# Sequence variants of a 66-residue minibinder against a glycerol uptake operon antiterminator regulatory protein

The target is the glycerol uptake operon antiterminator regulatory protein from Bacillales; the sequence shown may be a single domain of it.

Target sequence: MNPFKTEILPAIRDLKDLDKVVETDYEHIVLLNTHIGQLKSLMKMLKSHDKKVLLHADLVQGLKTDEYAAQFLCRDIKPFGIVSTRKSILHTAKKAGLLTVQRMFLLDSLALESSFQMYESIQPDCIEVLPGIMPHIISEIKEKTGSTIIAGGLIRTELEARASLNAGASAVTTSNKSLWL

Starting binder sequence, the first incumbent: DREDVKEDQQLIQQMIQFTPGDRESLREFYREVKKILKRYENSGNKSFVRFLKQLLRFLEKQIREQ

Here is the predicted structure of the unmutated complex.
Amino acid sequence: MNPFKTEILPAIRDLKDLDKVVETDYEHIVLLNTHIGQLKSLMKMLKSHDKKVLLHADLVQGLKTDEYAAQFLCRDIKPFGIVSTRKSILHTAKKAGLLTVQRMFLLDSLALESSFQMYESIQPDCIEVLPGIMPHIISEIKEKTGSTIIAGGLIRTELEARASLNAGASAVTTSNKSLWL
Amino acid sequence: DREDVKEDQQLIQQMIQFTPGDRESLREFYREVKKILKRYENSGNKSFVRFLKQLLRFLEKQIREQ
Repeated sequence: MNPFKTEILPAIRDLKDLDKVVETDYEHIVLLNTHIGQLKSLMKMLKSHDKKVLLHADLVQGLKTDEYAAQFLCRDIKPFGIVSTRKSILHTAKKAGLLTVQRMFLLDSLALESSFQMYESIQPDCIEVLPGIMPHIISEIKEKTGSTIIAGGLIRTELEARASLNAGASAVTTSNKSLWL
Repeated sequence: DREDVKEDQQLIQQMIQFTPGDRESLREFYREVKKILKRYENSGNKSFVRFLKQLLRFLEKQIREQ
């Protein structure tokens, strides 16, 4: 089941684009490149515009990616969801009742196998598959897990997004504003 | 060694996520992937080599289509 109700999830790489995304009807957005000192104010602003934030925990500047960072994010920042490759982050976020998105990179067979082992251990709510431009791996992961799949990375055109959705992704993350709407 | 592979794979991950779509940025990503492929093409890690070659073909297409 797609918890986001849309095929496109805006991914905010540059915070200057927040002005544009808050004017859209998108309910869920992904924050990629953030700084620890700005997180609380960003959450407050986005919540005031009825946005539900998926925070990319691995990319918060100034924050280690350990269990204590996870507790800070879950306890103090309280995003709608957490996106990570890290077991400790995902485990803590799941215990806190946040939506959990495990990132899986298609790099080699060992990396993919390690990702499946973590998936079985954590039972995250969603999987983000990267790069999203490889439909065959989206289909493989969908078949193996039955999970909600988000395709991300290097998706820049409507045709690329459609190919990922046709392969079994429920949504596509993109920072390309021409795809927002 | 394992740490070198991990560093190269982390660089690939960052570039997949953050490379802008302009021609110059895609060319730089392409050059980095080629450099990494040279390090591993005789390493025995066939799945990583296949991934890198697929990524290069995708980048070539995107560069050409701009």

Every structure and every outcome below is computed: a structure prediction model's interface score, not a laboratory assay, decides how each variant is judged.

1. The first variant combines two mutations in the binder, p.Phe18Asp at the end of helix 1 and p.Gln62Tyr in helix 3. In the incumbent, Phe18 lies against the target's Arg13 and Leu59 and makes a backbone hydrogen bond to Arg13, while Gln62 rests on the target's Arg156 and hydrogen-bonds to Arg156 and Glu160. What is modelled in this case is the pair, and it is predicted to impair binding to the target. The incumbent stays. The binder shifts on the target: Asp18 keeps Arg13 and reaches Asn33 but loses Leu59, and Tyr62 keeps Glu160 and meets Ile133 but loses Arg156. Binder Gln9 also loses Leu107 and Asp108. A likely factor is that a small, charged Asp cannot replace Phe against a greasy Leu, though the two mutations are not separated.

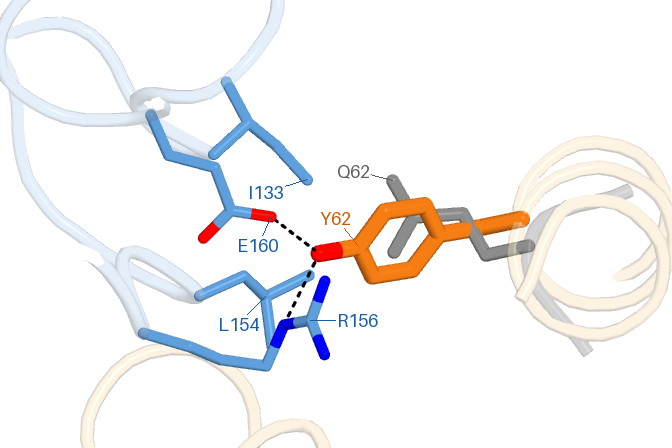
Close-up of p.Gln62Tyr, with the old side chain in gray, the new one in orange and the target's Ile133, Leu154, Arg156 and Glu160 in blue; the old binder is laid onto the new pose. Each close-up shows one of several predicted models, with close polar atoms joined by dashes; only those that persist from model to model count as bonds in the text.

2. The next variant carries p.Leu26Ile, in helix 2 of the binder. Leu26 only grazes the target's Arg156. Next to the incumbent, the p.Leu26Ile variant is predicted to bind the target better, and it becomes the new incumbent. Ile26 has no steady contact with the target. The one gain is elsewhere, where binder Gln17 now also rests on the target's Phe105. Leu and Ile are equally greasy and differ only in shape, so the contacts give no firm explanation for the improvement.

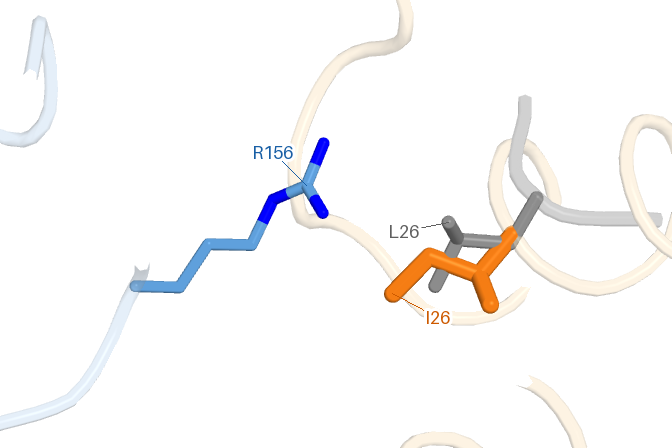
Close-up of p.Leu26Ile, with the target's Arg156 drawn.

3. Here the mutation is p.Gly21Gln, in the loop between binder helices 1 and 2. Gly21, with no side chain, just reaches the target's Arg156. The p.Gly21Gln variant is predicted to keep its affinity, coming out about level, and the incumbent stays. Gln21 makes a backbone hydrogen bond to Arg156 and another hydrogen bond to Ser175. Nearby, binder Gln17 gains Leu59, Phe18 gains Asn33 and Thr19 gains a backbone hydrogen bond to Arg13, while Phe51 loses Leu106. The added polar contacts, perhaps offset by the cost of stripping water from polar groups, bring no predicted benefit.

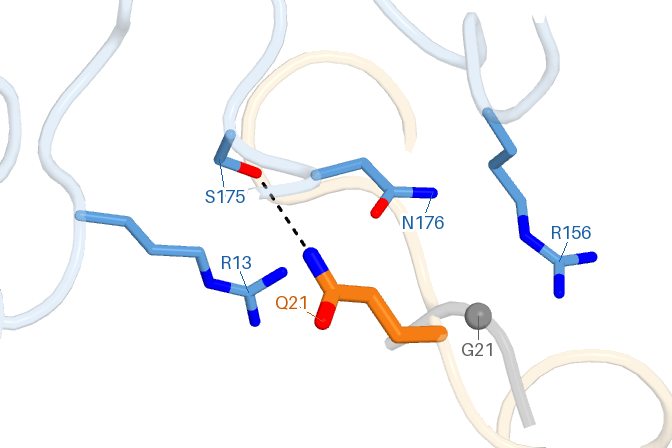
Close-up of p.Gly21Gln, with the target's Arg13, Arg156, Ser175 and Asn176 drawn.

4. This variant pairs p.Gln17Trp in helix 1 with p.Ser47Gln in helix 3. Gln17 hydrogen-bonds to the target's Arg103 and rests on Phe105. Ser47 sits against Asp108 and Ser109, hydrogen-bonding to both the backbone and the side chain of Ser109. Together, p.Gln17Trp and p.Ser47Gln are predicted to impair binding to the target severely, and the incumbent stays. Trp17 spreads over Leu32, His56, Leu130, Gly152 and Gly153, while Gln47 still touches Asp108 and Ser109 but without the hydrogen bonds. Binder Gln9 also loses its hydrogen bond to Asp108. The lost polar contacts probably outweigh the new greasy ones, but the pair does not show which mutation matters more.

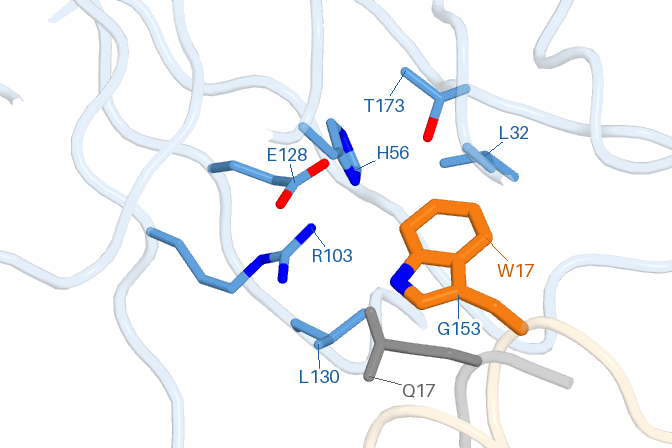
Close-up of p.Gln17Trp, with the target's Leu32, His56, Arg103, Glu128, Leu130, Gly153 and Thr173 drawn.

5. A single mutation follows, p.Ile12Thr in helix 1. In the incumbent, Ile12 makes only slight contact with the target's Leu107. What is modelled in this case is p.Ile12Thr, and it is predicted to leave binding to the target essentially unaffected; the incumbent stays. Thr12 has no steady contact with the target, and the binder adopts a different pose. Thr is close to Ile in size but more polar, and with so little contact to lose, the exchange plausibly costs little.

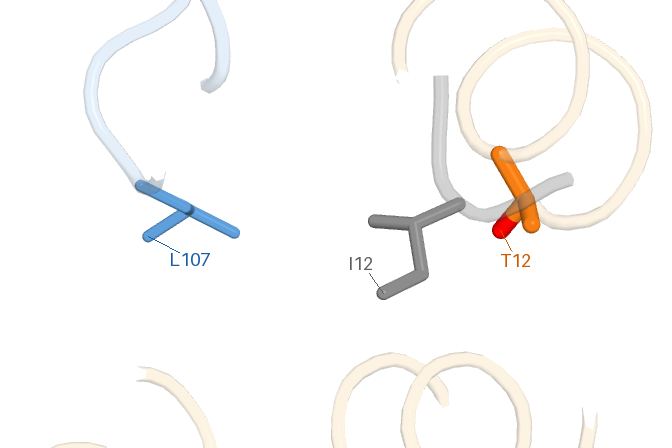
Close-up of p.Ile12Thr, with the target's Leu107 drawn.

6. Two greasy positions change together, with p.Ile16Leu in helix 1 and p.Phe58Tyr in helix 3. Ile16 rests on the target's Pro131, Gly153 and Leu154, and Phe58 on Ile133, Leu154 and Glu160. Next to the incumbent, the p.Ile16Leu and p.Phe58Tyr variant is predicted to bind the target worse, so the incumbent stays. Leu16 moves to Phe105 and Pro131, and Tyr58 to Ile133, Met134 and Pro135. Both positions thereby lose Leu154, and that shared loss of greasy contact is a reasonable suspect. Neither mutation can be blamed alone.

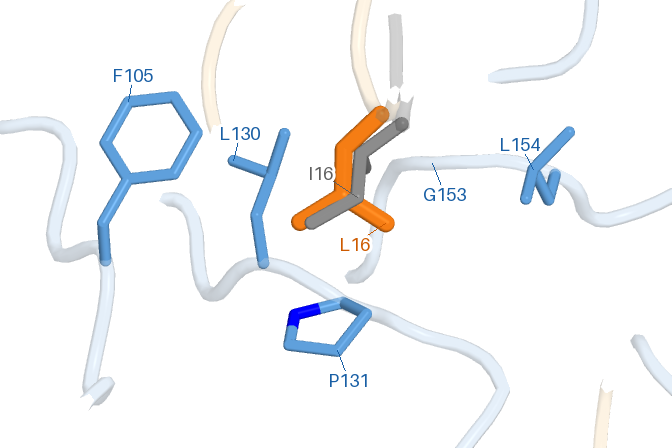
Close-up of p.Ile16Leu, with the target's Phe105, Leu130, Pro131, Gly153 and Leu154 drawn.

7. Neighbouring helix 3 residues change here, through p.Ser47Thr and p.Phe48Val. Ser47 holds Asp108 and Ser109 of the target as before, with its hydrogen bonds to Ser109, and Phe48 lies against Leu107. The p.Ser47Thr and p.Phe48Val variant is predicted to lose much of its affinity, and the incumbent stays. Neither Thr47 nor Val48 keeps a steady target contact. Around them, binder Gln13 swaps Leu107 for Arg103 and Leu130, and Gln62 loses its hydrogen bond to Glu160. Thr adds bulk where Ser fits closely, and Val is smaller than Phe, so either change could loosen this edge of the interface.

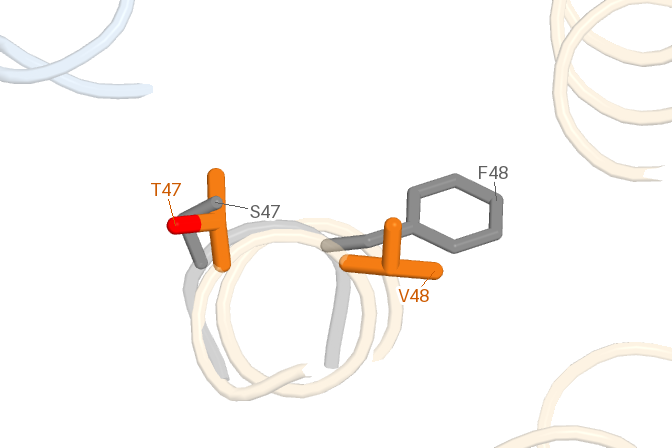
Close-up of p.Ser47Thr and p.Phe48Val, with the old binder laid onto the new pose and no target residue close enough to be drawn.

8. This variant joins p.Phe29Tyr in helix 2 to p.Phe51Met in helix 3. Phe29 rests on the target's Leu154, and Phe51 fills a greasy patch formed by Leu106, Leu107, Pro131 and Met134. Together, p.Phe29Tyr and p.Phe51Met are predicted to impair binding to the target severely; the incumbent stays. The model settles on no trustworthy placement for the variant, so there are no new contacts to compare. Losing the aromatic ring at 51 may contribute, as may the added hydroxyl at 29, but the pair leaves this open.

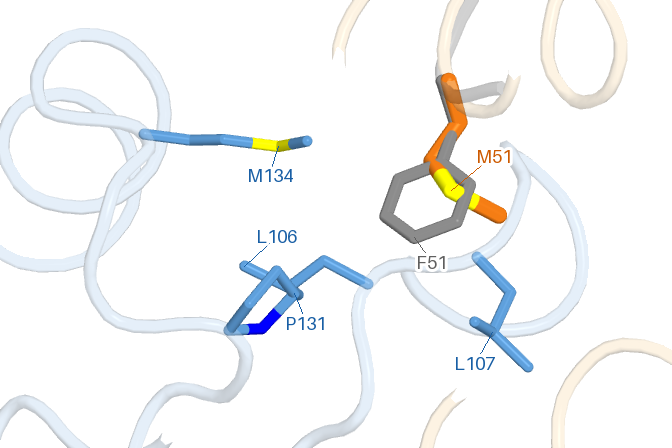
Close-up of p.Phe51Met, with the target's Leu106, Leu107, Pro131 and Met134 drawn and the variant laid onto the earlier design's pose.

9. Now p.Arg2Ser, near the start of helix 1, accompanies p.Ser47Gln in helix 3. Arg2 has no steady contact with the target, whereas Ser47 still holds Asp108 and Ser109. What is modelled in this case is p.Arg2Ser with p.Ser47Gln, and it is predicted to impair binding to the target severely. The incumbent stays. Ser2 remains without contact, and Gln47 has none either. Binder Gln9 loses its hydrogen bond to Asp108, and Gln17 loses Phe105. The longer Gln probably fits poorly where the small Ser sat, although the loss of a positive charge at position 2 is not tested separately.

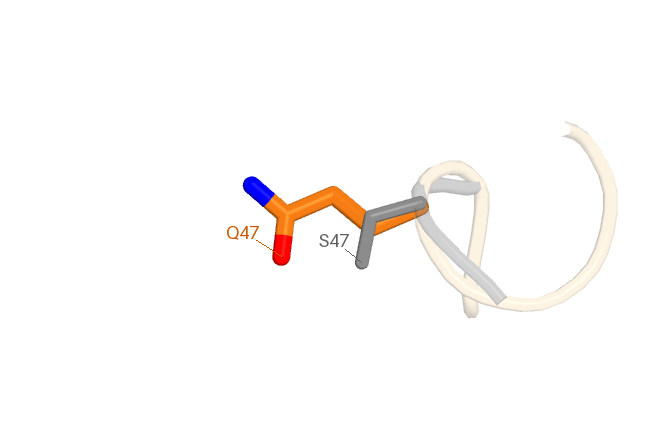
Close-up of p.Ser47Gln, with the old binder laid onto the new pose and no target residue close enough to be drawn.

10. Two Gln residues become charged, through p.Gln13Lys in helix 1 and p.Gln54Glu in helix 3. Gln13 rests on the target's Phe105 and Leu107, and Gln54 hydrogen-bonds to His136. Next to the incumbent, the p.Gln13Lys and p.Gln54Glu variant is predicted to bind the target better, and both mutations are carried forward in the new incumbent. Lys13 keeps Phe105 and Leu107. Glu54 keeps the hydrogen bond and also rests on His136 and Met134. Binder Ile12 now settles on Leu107, while Phe51 loses Leu106. A negative charge may suit His136 better than a neutral amide, but the gain belongs to the pair.

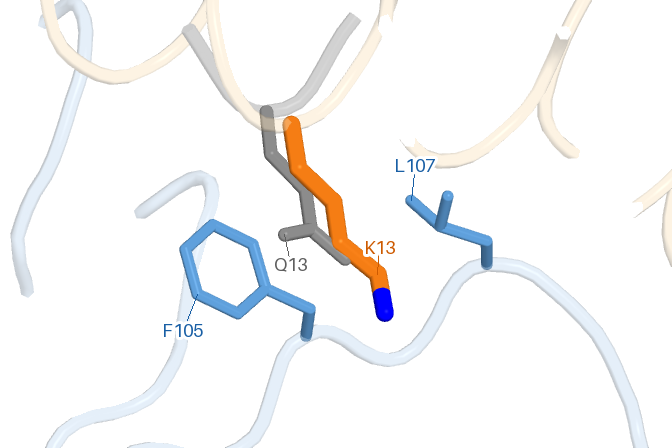
Close-up of p.Gln13Lys, with the target's Phe105 and Leu107 drawn.

11. The next pair is p.Val5Leu in helix 1 and p.Thr19Asp in the loop after it. Val5 has no steady contact with the target, and Thr19 just meets Arg13. The p.Val5Leu and p.Thr19Asp variant is predicted to gain affinity, and both mutations pass into the new incumbent. Leu5 still touches nothing on the target. Asp19 forms a salt bridge with Arg156 and backbone hydrogen bonds to Arg13 and Arg156. In exchange, binder Gln17 loses a backbone hydrogen bond to Arg13, and Gln62 keeps only its hydrogen bond to Arg156. Opposite charges make Asp19 the likelier contributor, though p.Val5Leu is not ruled out.

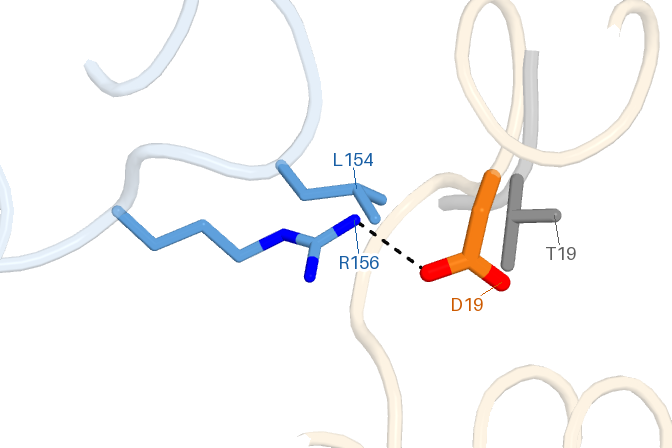
Close-up of p.Thr19Asp, with the target's Leu154 and Arg156 drawn.

12. Acidic residues enter at two places, through p.Gln9Asp in helix 1 and p.Leu55Glu in helix 3. Gln9 rests on the target's Leu107 and hydrogen-bonds to Asp108, and Leu55 lightly meets Met134 and Leu154. Together, p.Gln9Asp and p.Leu55Glu are predicted to impair binding to the target severely, and the incumbent stays. No placement of the variant is reliable enough to read contacts from. Both changes bring a plausible penalty, since Asp9 would face the like charge of Asp108 and Glu55 would put a charge beside greasy residues.

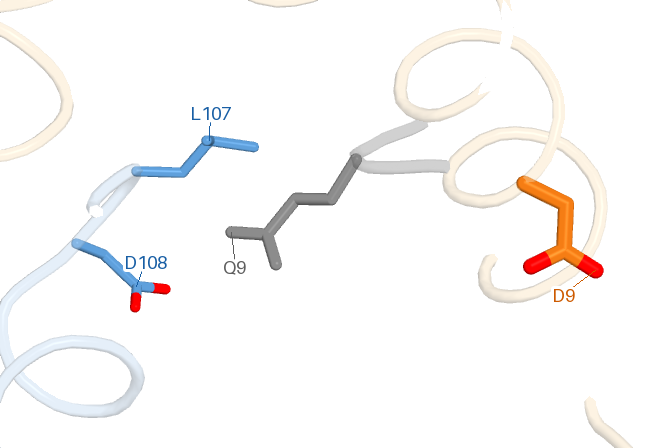
Close-up of p.Gln9Asp, with the target's Leu107 and Asp108 drawn and the variant laid onto the earlier design's pose.

13. Position 51 in helix 3 now changes alone, through p.Phe51Gln. Phe51 lies against the target's Leu107, Pro131 and Met134. What is modelled in this case is p.Phe51Gln, and it is predicted to impair binding to the target severely; the incumbent stays. Gln51 hydrogen-bonds to the backbone of Leu106 and Leu107 and still touches Leu107, but Pro131 and Met134 are lost. Lys13 gains a salt bridge with Asp108, while Gln9 loses Leu107 and Asp108 and Ile12 loses Leu107. The new polar contacts apparently do not repay the loss of a large greasy ring.

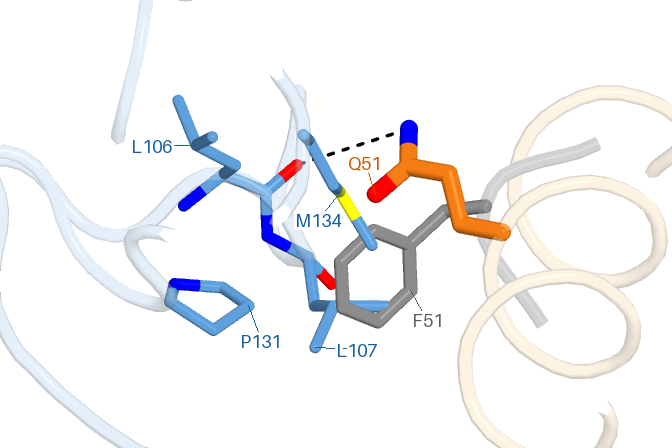
Close-up of p.Phe51Gln, with the target's Leu106, Leu107, Pro131 and Met134 drawn.

14. In helix 3, p.Phe51Tyr is combined with p.Gln62Leu. Phe51 has the same greasy contacts as before, and Gln62 hydrogen-bonds to the target's Arg156. Next to the incumbent, the p.Phe51Tyr and p.Gln62Leu variant is predicted to bind the target worse, and the incumbent stays. Tyr51 keeps Leu107, Pro131 and Met134, adds Leu106 and Ile137, and hydrogen-bonds to the backbone of Phe105. Leu62 rests on Arg156 but cannot hydrogen-bond to it, which may explain part of the loss. Binder Asp19 also gives up its backbone hydrogen bond to Arg156. Whether Tyr51 helps or harms cannot be told from this pair.

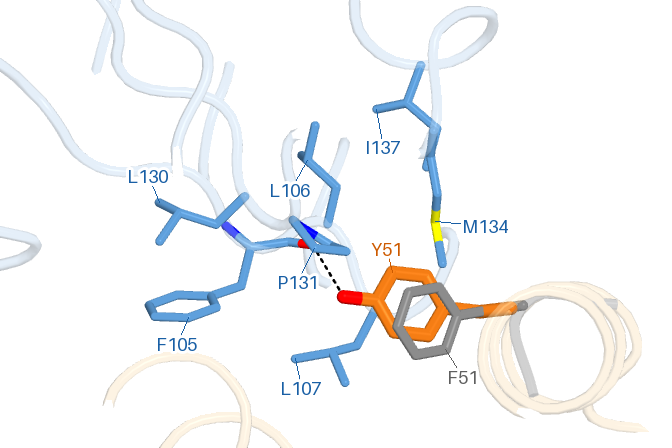
Close-up of p.Phe51Tyr, with the target's Phe105, Leu106, Leu107, Leu130, Pro131, Met134 and Ile137 drawn.

15. This variant joins p.Ile16Phe in helix 1 to p.Asn45Gly in the loop before helix 3. Ile16 sits on the target's Leu130, Pro131 and Leu154, and Asn45 brushes Asp108. The p.Ile16Phe and p.Asn45Gly variant is predicted to lose much of its affinity, so the incumbent stays. Phe16 keeps all three contacts and adds Phe105, whereas Gly45 has none. Binder Asp19 loses its backbone hydrogen bond to Arg156. These contacts do not account for so large a drop; the greater bulk of Phe could strain the fit, but that is only a possibility.

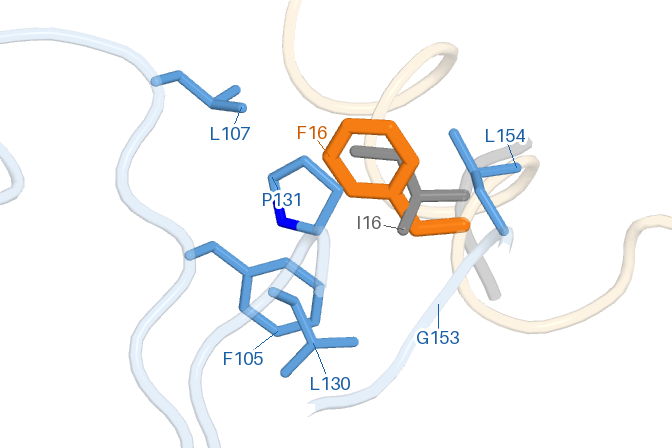
Close-up of p.Ile16Phe, with the target's Phe105, Leu107, Leu130, Pro131, Gly153 and Leu154 drawn.

16. Here p.Phe29Leu in helix 2 accompanies p.Leu55Lys in helix 3. Phe29 rests on the target's Leu154, and Leu55 lightly meets Met134 and Leu154. Together, p.Phe29Leu and p.Leu55Lys are predicted to impair binding to the target severely, and the incumbent stays. The variant has no dependable modelled placement, so its contacts cannot be read. A charged Lys beside Met134 and Leu154 is a plausible cause, as is the loss of the ring at 29.

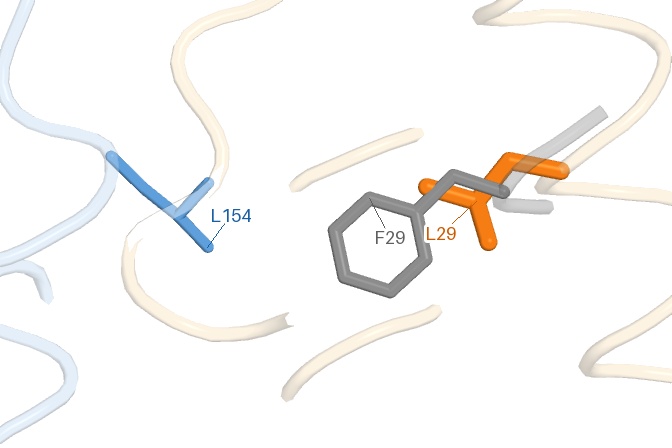
Close-up of p.Phe29Leu, with the target's Leu154 drawn and the variant laid onto the earlier design's pose.

17. The loop between helices 1 and 2 changes again, through p.Gly21Asn. Gly21 only skims the target's Arg156. What is modelled in this case is p.Gly21Asn, and it is predicted to leave binding to the target about the same; the incumbent stays. Asn21 rests on Arg156, and binder Ile16 gains Phe105 but loses Leu154. Phe18 loses Leu59, and Asp19 exchanges its backbone hydrogen bond to Arg156 for contact with Arg13. The small polar gain may simply be balanced by these losses.

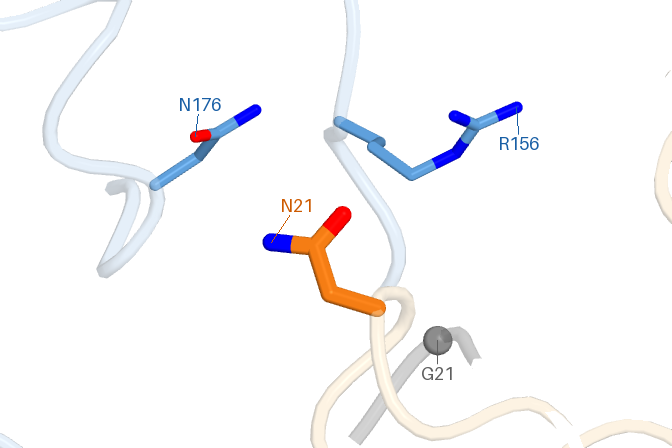
Close-up of p.Gly21Asn, with the target's Arg156 and Asn176 drawn.

The overall best is therefore the variant that carries p.Val5Leu, p.Gln13Lys, p.Thr19Asp, p.Leu26Ile and p.Gln54Glu. It is predicted to bind far better than the starting binder.

Final binder sequence: DREDLKEDQQLIKQMIQFDPGDRESIREFYREVKKILKRYENSGNKSFVRFLKELLRFLEKQIREQ

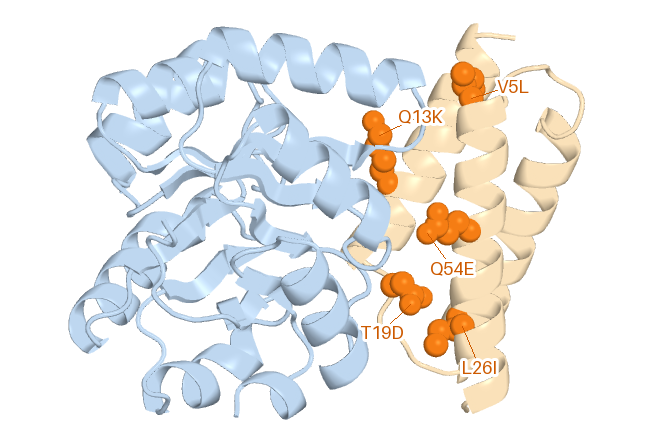
The whole final complex, with the target in pale blue, the binder in pale orange and the side chains that differ from the start as orange spheres.

What this target wants from a binder, as far as the predictions favor anything, is a greasy core with well-placed polar contacts around it. At the core, position 51 calls for a large aromatic side chain against Leu107, Pro131 and Met134: Gln alone is strongly disfavored there, and Met and Tyr appear only in losing pairs. Position 16 favors Ile, since Leu and Phe both accompany losses, and Phe is the safer choice at 29, 48 and 58, though those positions change only in pairs.

Around the core, position 47 favors a small Ser that can hydrogen-bond to Ser109; Gln and Thr there always accompany large losses. Gln at 62 suits Arg156, and Gln at 9 suits Leu107 and Asp108, again on evidence from pairs. Charge seems useful where the target offers a partner, as with Asp19 facing Arg156 and perhaps Glu54 beside His136. Lys13 is compatible with Phe105 and Leu107, but its own share of the gain is unknown.

Position 21 appears tolerant, and position 12 accepted Thr in an earlier incumbent, so neither looks like a strong lever. The predictions advise against replacing the aromatic ring at 51 with a polar chain, enlarging Ser47, or, more tentatively, placing a charge at 55 beside Met134 and Leu154 or an acid at 9 facing Asp108.